# Mutating a nanobody against the bacterial UPF0102 protein DFR74_101721

The target was the UPF0102 protein DFR74_101721: MGDARRVADKQALGAYGEELAARYLVAAGMEIVARNWRCRYGELDLIARTSDTTAFVEVKTRTGFGFGTPAEAVTFAKQQRIRRLALLWLAEQDGPWRRIRFDVVSVLIIRGRQPEVRHLEAVF

The starting binder was this nanobody: QLQLVESGGGLVQAGGSLRLSCTASGSTARMGWFRQGPGKEREFVAYITLSGSRTYYADSVKGRFTISRDNAKNTLYLQMNSLKSEDTAVYYCAAHLLYDLTTEVWGKGTRVTVSS

The two are predicted to dock like this:
């Protein structure tokens, strides 16, 4: 059982959630091509791909009950920022033509329980 | 609904040149060319990014084909030089929508026949 203070640290919790999300995506057969990709307009959490698809993945880490609540939703404003950041990332890339997808990975971390990871494909 | 309309196909002698055009009815991001030869599956030819700063070519066409775009005219081009009989195919224009990158749009194609 981990230290409750360490689990409550928001910054460490977010980093742990992203690590769990990345591991989950790799186990699902995807390659992680970028983590926390940053430019002057913002940041993309994870960029993953298969042979025919590039997925821009937003990671939502939570410590409360209620999977599928509004807290998991990506606001319209955030969706628009992610789309614009994706366009900027794609402008820098070489390689085969791939489909584009926007995913959410929800990570629920509750003291005394195993983390629960849910991958929602093509959310927006 | 965004449409892609190809033109410029035709009959050309081996070693010759041909320029294909593709006009989009709306805003696109990445655009590219694909082709399908007789009895073959559709294959990638080339793509170009929105700004035109990056291009990518299939090995079979490198050095012979040049992709370009004119965003003011919403038009994509493929300059095909040193054509070979194996370049005979229906050529298709493809694009990602600028405001919905998850959507791919395809044209109906233009036929290129390279005679020996």
């Amino acid at each position: 059982m981990g230290d409750a203070r360490r689990v409550a640290d928001k910054q460490a919790l977010g980093a742990y959630g992203e690590e769990l999300a990345a591991r989950y995506l790799v186990a699902a057969g995807m390659e992680i091509v970028a983590r926390n990709w940053r430019c002057r307009y913002g940041e993309l959490d994870l960029i993953a791909r298969t042979s025919d698809t590039t997925a821009f993945v937003e990671v939502k880490t939570r410590t409360g009950f209620g999977f599928g609540t509004p807290a998991e939703a990506v606001t319209f404003a955030k969706q628009q920022r992610i789309r614009r950041l994706a366009l900027l990332w794609l402008a820098e890339q070489d390689g085969p033509w791939r489909r584009i997808r926007f995913d959410v990975v929800s990570v629920l971390i509750i003291r005394g329980r195993q983390p629960e990871v849910r991958h929602l494909e093509a959310v927006f | 609904q965004l449409q892609l309309v190809e033109s410029g196909g035709g009959l050309v002698q081996a070693g010759g040149s041909l320029r294909l055009s593709c006009t989009a009815s709306g805003s696109t991001a990445r655009m590219g060319w694909f082709r399908q030869g007789p009895g073959k599956e559709r294959e990638f030819v080339a793509y170009i990014t929105l700004s035109g700063s990056r291009t990518y070519y299939a090995d079979s066409v490198k050095g012979r084909f040049t992709i370009s775009r004119d965003n003011a005219k919403n038009t994509l081009y493929l300059q095909m030089n040193s054509l070979k009989s194996e370049d005979t195919a229906v050529y298709y224009c493809a694009a990602h929508l600028l405001y919905d990158l998850t959507t791919e749009v395809w044209g109906k194609g233009t036929r290129v026949t390279v005679s020996s």

The site had two main parts. On a target loop, Trp97 lay against several binder side chains, including Phe34, Phe44, Tyr47 and His96. Nearby, the target's Leu87, Ile100 and Phe102 formed a hydrophobic patch spanning helix and strand, with Arg83 alongside. Residues are numbered sequentially along each chain, not by an antibody scheme. Every structure and change in binding described here was computed, and none was measured.

1. The first mutant, M31T with L101M, was predicted to hurt binding relative to the starting design, our initial baseline. The binder's Met31 had grazed target Trp97, while its Leu101 had rested on the hydrophobic patch. The mutant could not be placed with confidence. A flexible methionine may have suited the patch less well, but either mutation could have been responsible.

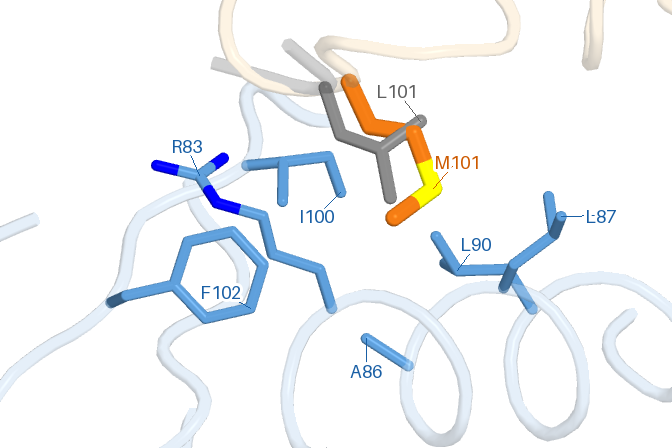
L101M is shown with the old side chain in gray, the new one in orange, and target residues including Leu87, Ile100 and Phe102 in blue. The close-ups each come from a single predicted structure, whose polar contacts are dashed; only those that persist from model to model count as bonds in the text.

2. In the L101V mutant, predicted binding was about as strong as in the baseline. Valine reached the same target residues, Leu87, Ile100 and Phe102, so the patch apparently accepted a smaller branched hydrocarbon. With nothing gained, leucine stayed.

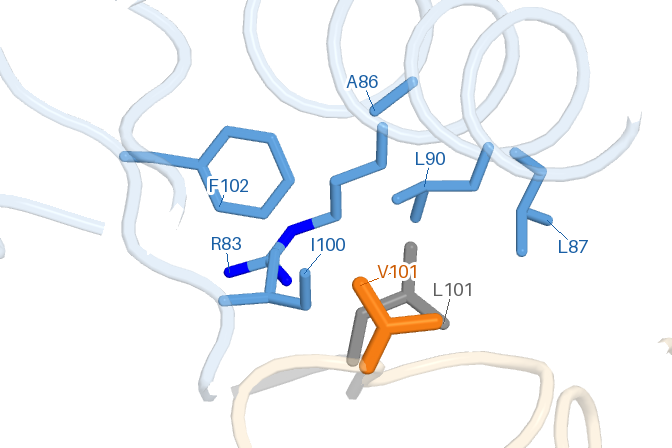
L101V is shown with target Leu87, Ile100 and Phe102.

3. With T102Y, the binder was predicted to hold the target far less tightly. Its Thr102 had sat against the target's strand residues Ile100 and Phe102, and with tyrosine no reliable arrangement emerged. This single change suggested that there was too little room for a large ring.

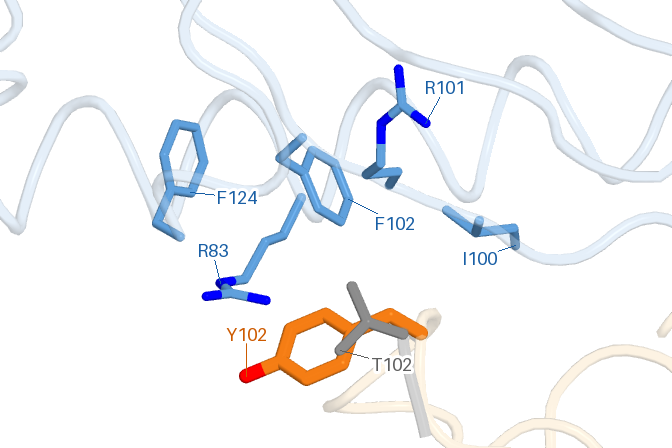
T102Y is shown with target Ile100, Arg101 and Phe102.

4. For A29G with T102S, the computed direction of binding was downward. Binder Ala29 had only brushed target Leu87, and the mutant's placement was uncertain. Serine lacks a methyl group that threonine may have used against the strand, while glycine can loosen a loop. Either could have mattered.

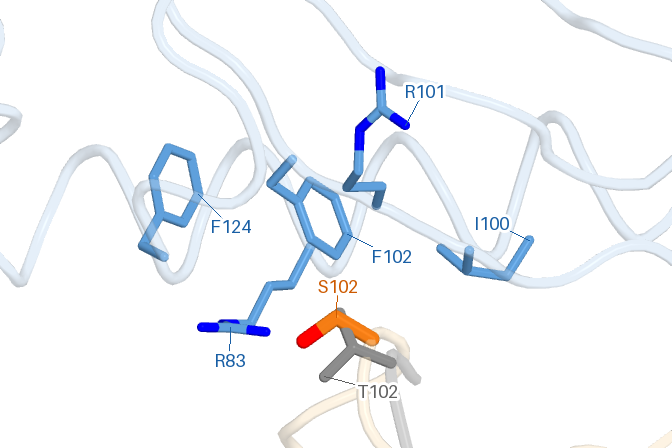
T102S is shown beside target Ile100 and Phe102.

5. E104W was predicted to hurt binding badly. The binder's Glu104 had both leaned on target Trp97 and hydrogen-bonded to it, and the mutant gave no trustworthy complex. Tryptophan adds bulk and cannot accept a hydrogen bond as a carboxylate does, which plausibly explained the loss.

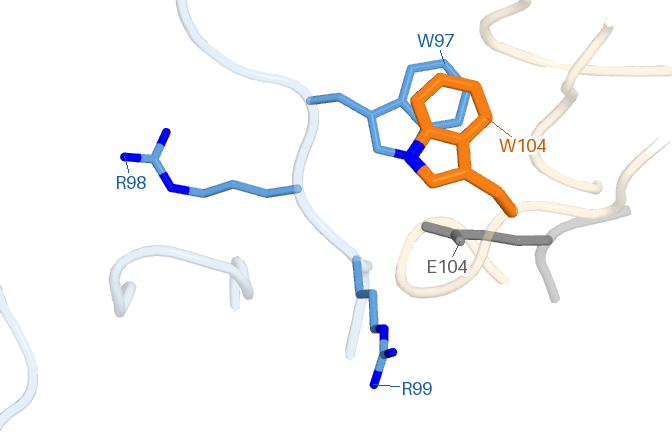
E104W is laid onto the earlier design's pose, with target Trp97, Arg98 and Arg99.

6. In the T49S mutant, modelled binding was weaker than in the baseline. Binder Thr49 had made glancing contact with Leu90 and Ala91 on the target helix, whereas serine kept no consistent contact. The lost methyl may have counted, though such faint contacts hardly explained the result.

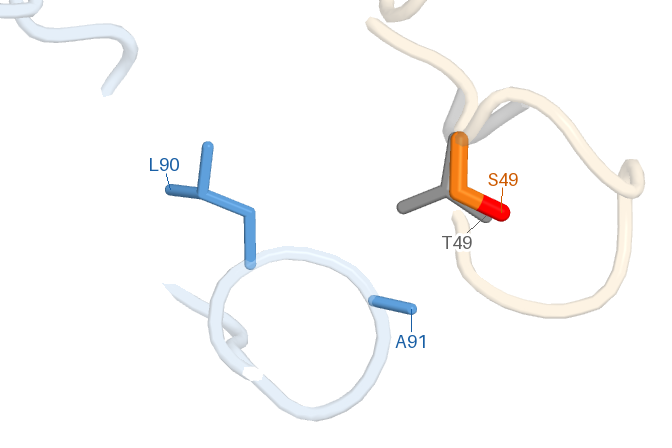
T49S is shown with target Leu90 and Ala91.

7. With R54Q and T102F, the binder was expected to bind far less tightly. Its Arg54 had hydrogen-bonded to the backbone of target Glu92 and formed a salt bridge with target Asp94. The new contacts could not be established. Glutamine removed the charge, and phenylalanine put another ring at binder position 102, so both were suspects.

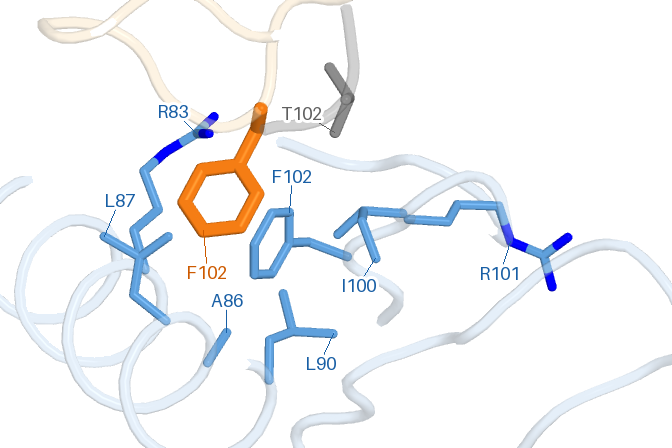
T102F is shown with target Leu87, Ile100 and Phe102.

8. For R30I with L101I, predicted binding showed no real movement. Binder Ile30 still touched target Trp97 but lost arginine's hydrogen bond to the backbone of target Leu90. Binder Ile101 covered the same patch as leucine, and binder His96 gained a hydrogen bond to the backbone of target Arg98. Gains and losses may have cancelled, and the baseline stood.

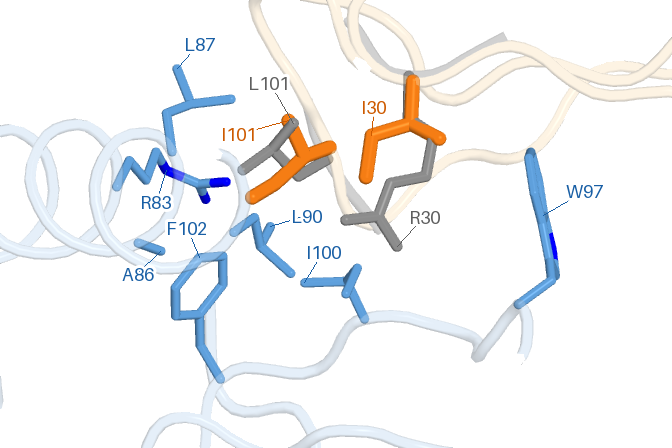
R30I and L101I are shown with target Leu87, Leu90, Trp97, Ile100 and Phe102.

9. Y47F with L101F was predicted to weaken binding greatly. Binder Tyr47 had lain along target Gly95, Pro96 and Trp97, hydrogen-bonding to the Gly95 backbone. The mutant had no dependable placement. It lacked the tyrosine hydroxyl and brought a rigid ring to the hydrophobic patch, and those effects could not be separated.

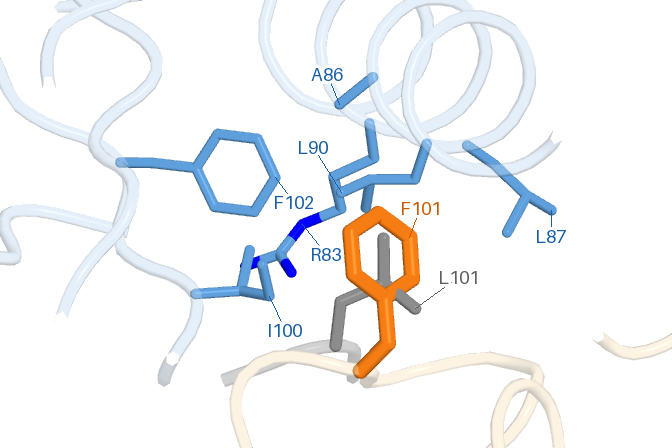
L101F is shown with target Leu87, Ile100 and Phe102.

10. In the D100E mutant, computed binding was weaker than in the baseline. Binder Asp100 had formed a salt bridge with target Arg83, and with glutamate the complex became uncertain. The charge was unchanged and the side chain just one carbon longer, so geometry probably mattered here.

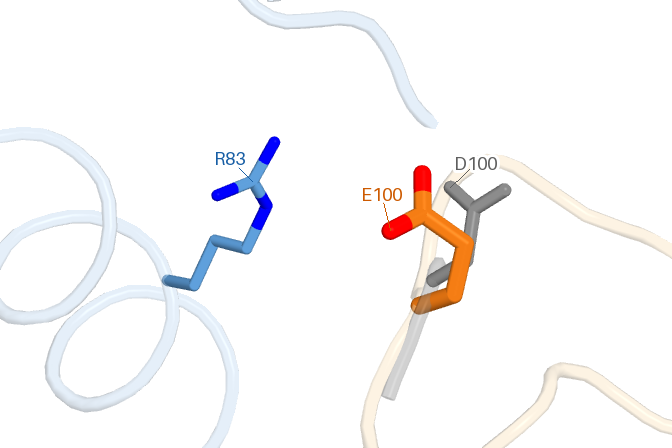
D100E is shown with target Arg83.

11. With L98F and L101P, the binder was predicted to bind less tightly. Its Leu98 had lightly touched target Leu87, part of the patch under binder Leu101. Neither replacement could be positioned reliably. Proline may have bent the binder's loop, or phenylalanine may have crowded the helix.

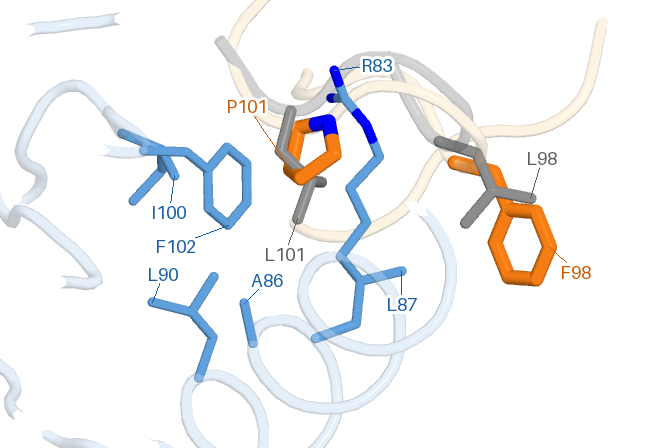
L98F and L101P are shown with target Leu87, Ile100 and Phe102.

12. For H96V with L101W, predicted binding went sharply downward. Binder His96 had touched both Trp97 and Ile100 of the target, linking the two parts of the site. No convincing complex formed in the model. Valine may have been too short for that link, or tryptophan too large for the patch.

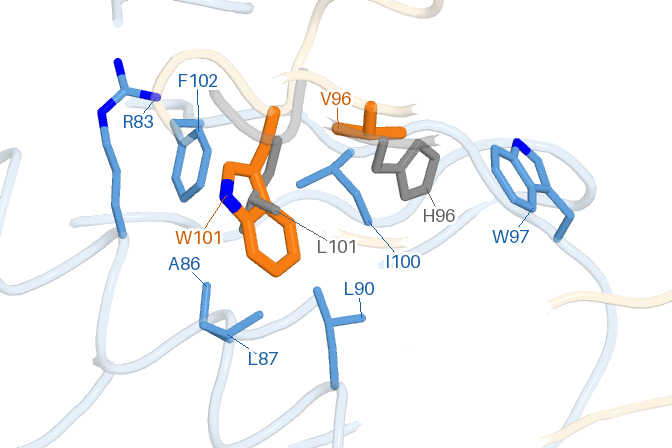
H96V and L101W are shown with target Leu87, Trp97, Ile100 and Phe102.

13. A95D was predicted to damage binding severely. Binder Ala95 had scarcely reached target Trp97, and the mutant's contacts were unresolved. Losing so little contact would not explain the drop. More likely, a charge in a sheltered position disturbed the nanobody's own structure.

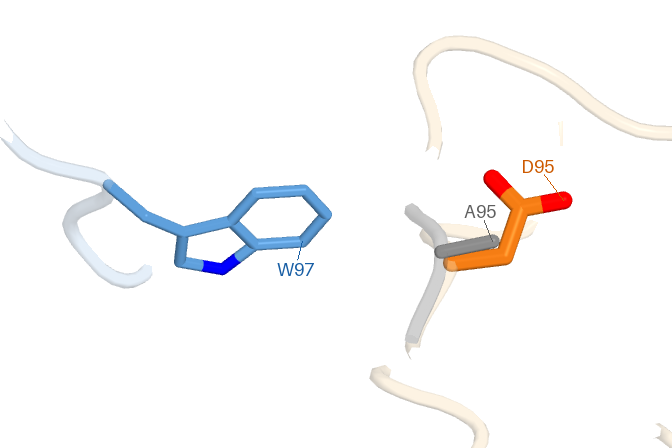
A95D is shown with target Trp97.

14. In the mutant carrying R30Q and L101I, predicted binding was far stronger, and it became the new baseline. Binder Gln30 rested against target Leu90 without arginine's backbone hydrogen bond, and Ile101 kept the hydrophobic patch covered. Elsewhere, binder His96 gained a hydrogen bond to the backbone of target Arg98, and binder Phe44 reached target Pro96. Binder Tyr47 picked up target Asp94 but lost its hydrogen bond to Gly95. Recall that the eighth mutant also had L101I and the His96 bond, with no net gain. The difference was glutamine in place of isoleucine at position 30, perhaps because a neutral, flexible side chain fitted better beside the helix. Whether glutamine needed L101I was not tested.

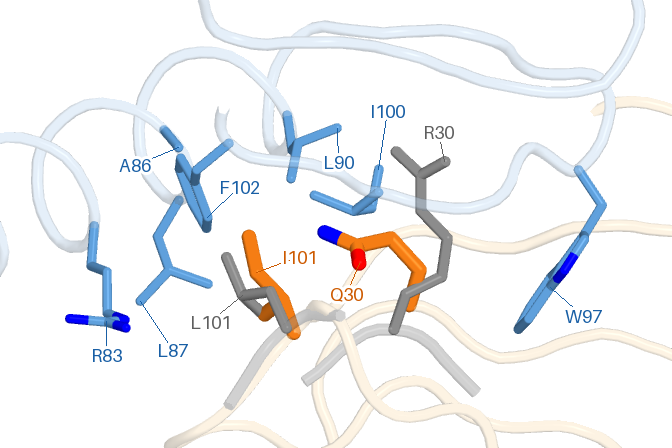
R30Q and L101I are shown with target Leu87, Leu90, Trp97, Ile100 and Phe102.

15. With Y47I, the binder was predicted to bind more tightly, and this mutation joined the baseline. Tyrosine had touched target Asp94, Gly95 and Trp97, while isoleucine touched only Trp97. Binder Arg54 also lost its salt bridge to target Asp94, and binder Glu104 its contact with target Arg99. These losses did not explain the gain, although a compact hydrophobic side chain may have let the target loop settle more comfortably.

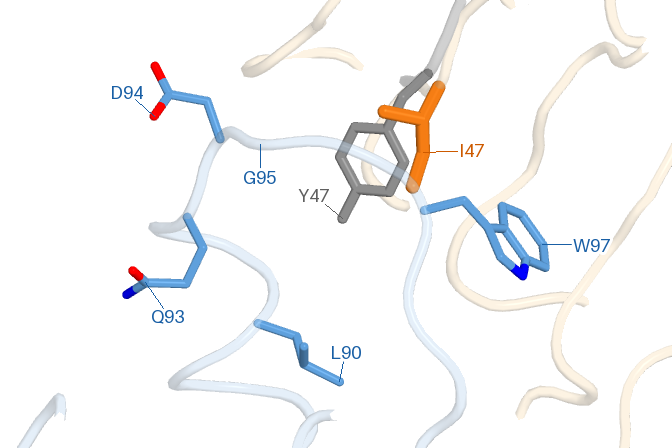
Y47I is shown with target Asp94, Gly95 and Trp97.

16. For R54N with T102W, computed binding fell far below the new baseline. Binder Arg54 had lain against target Glu92 and Gln93, hydrogen-bonding to the Glu92 backbone. The mutant could not be seated with any certainty. Asparagine may have lacked the reach, and tryptophan at binder position 102 echoed the trouble seen with tyrosine alone.

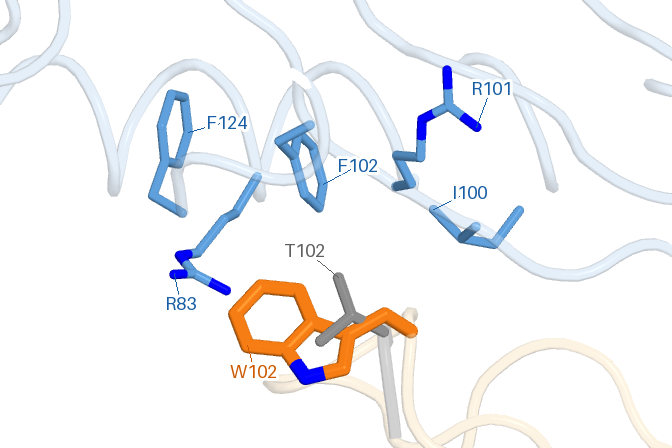
T102W is shown with target Ile100, Arg101 and Phe102.

17. T102I with E104Q was predicted to cost a great deal of binding. In the baseline, binder Thr102 had met the target strand and binder Glu104 had hydrogen-bonded to target Trp97. Neither contact could be confirmed afterward. The shapes changed only modestly, so the lost hydroxyl, the lost charge or both may have mattered.

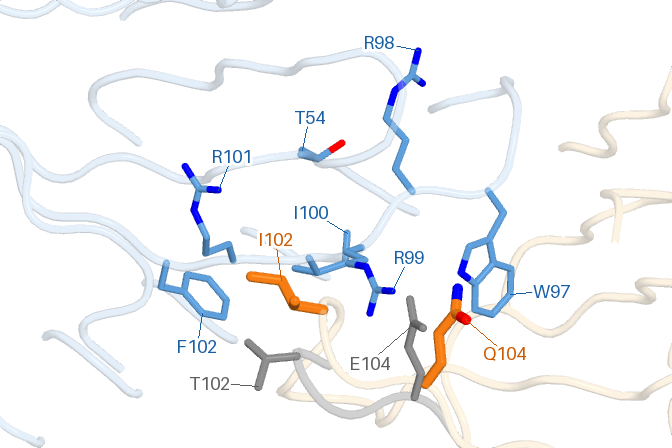
T102I and E104Q are laid onto the earlier design's pose, with target Trp97, Arg99, Ile100 and Phe102.

The best design therefore carried R30Q, Y47I and L101I, and was predicted to bind far better than the start, in a confidently modelled complex. Its sequence was: QLQLVESGGGLVQAGGSLRLSCTASGSTAQMGWFRQGPGKEREFVAIITLSGSRTYYADSVKGRFTISRDNAKNTLYLQMNSLKSEDTAVYYCAAHLLYDITTEVWGKGTRVTVSS

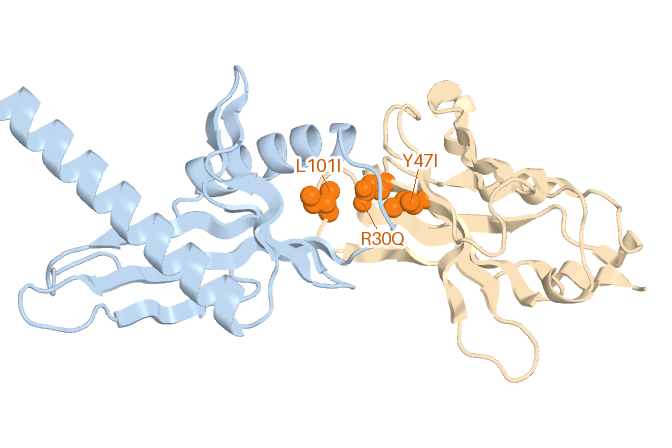
The whole final complex is shown with the target in pale blue, the binder in pale orange, and the side chains changed by R30Q, Y47I and L101I as orange spheres.

So what did this target want from a binder? The predictions favored a largely hydrophobic cradle for target Trp97, built from binder Phe34, Phe44, Ile47, Ala94 and His96, with a hydrogen bond from Glu104. On the hydrophobic patch they favored a branched aliphatic side chain at binder position 101 and threonine at 102. The other polar links ran from binder Asp100 to target Arg83, and from binder Arg54 and His96 to the target backbone. Glutamine did best at binder position 30, alongside Ile101, although it was not among the final design's main contacts.

The predictions argued against large rings at binder positions 102 and 104, aspartate at 95, a longer acid at 100 and serine at 49. Aromatics, methionine and proline at 101 also fared poorly, but always beside a second mutation, so that warning was less certain.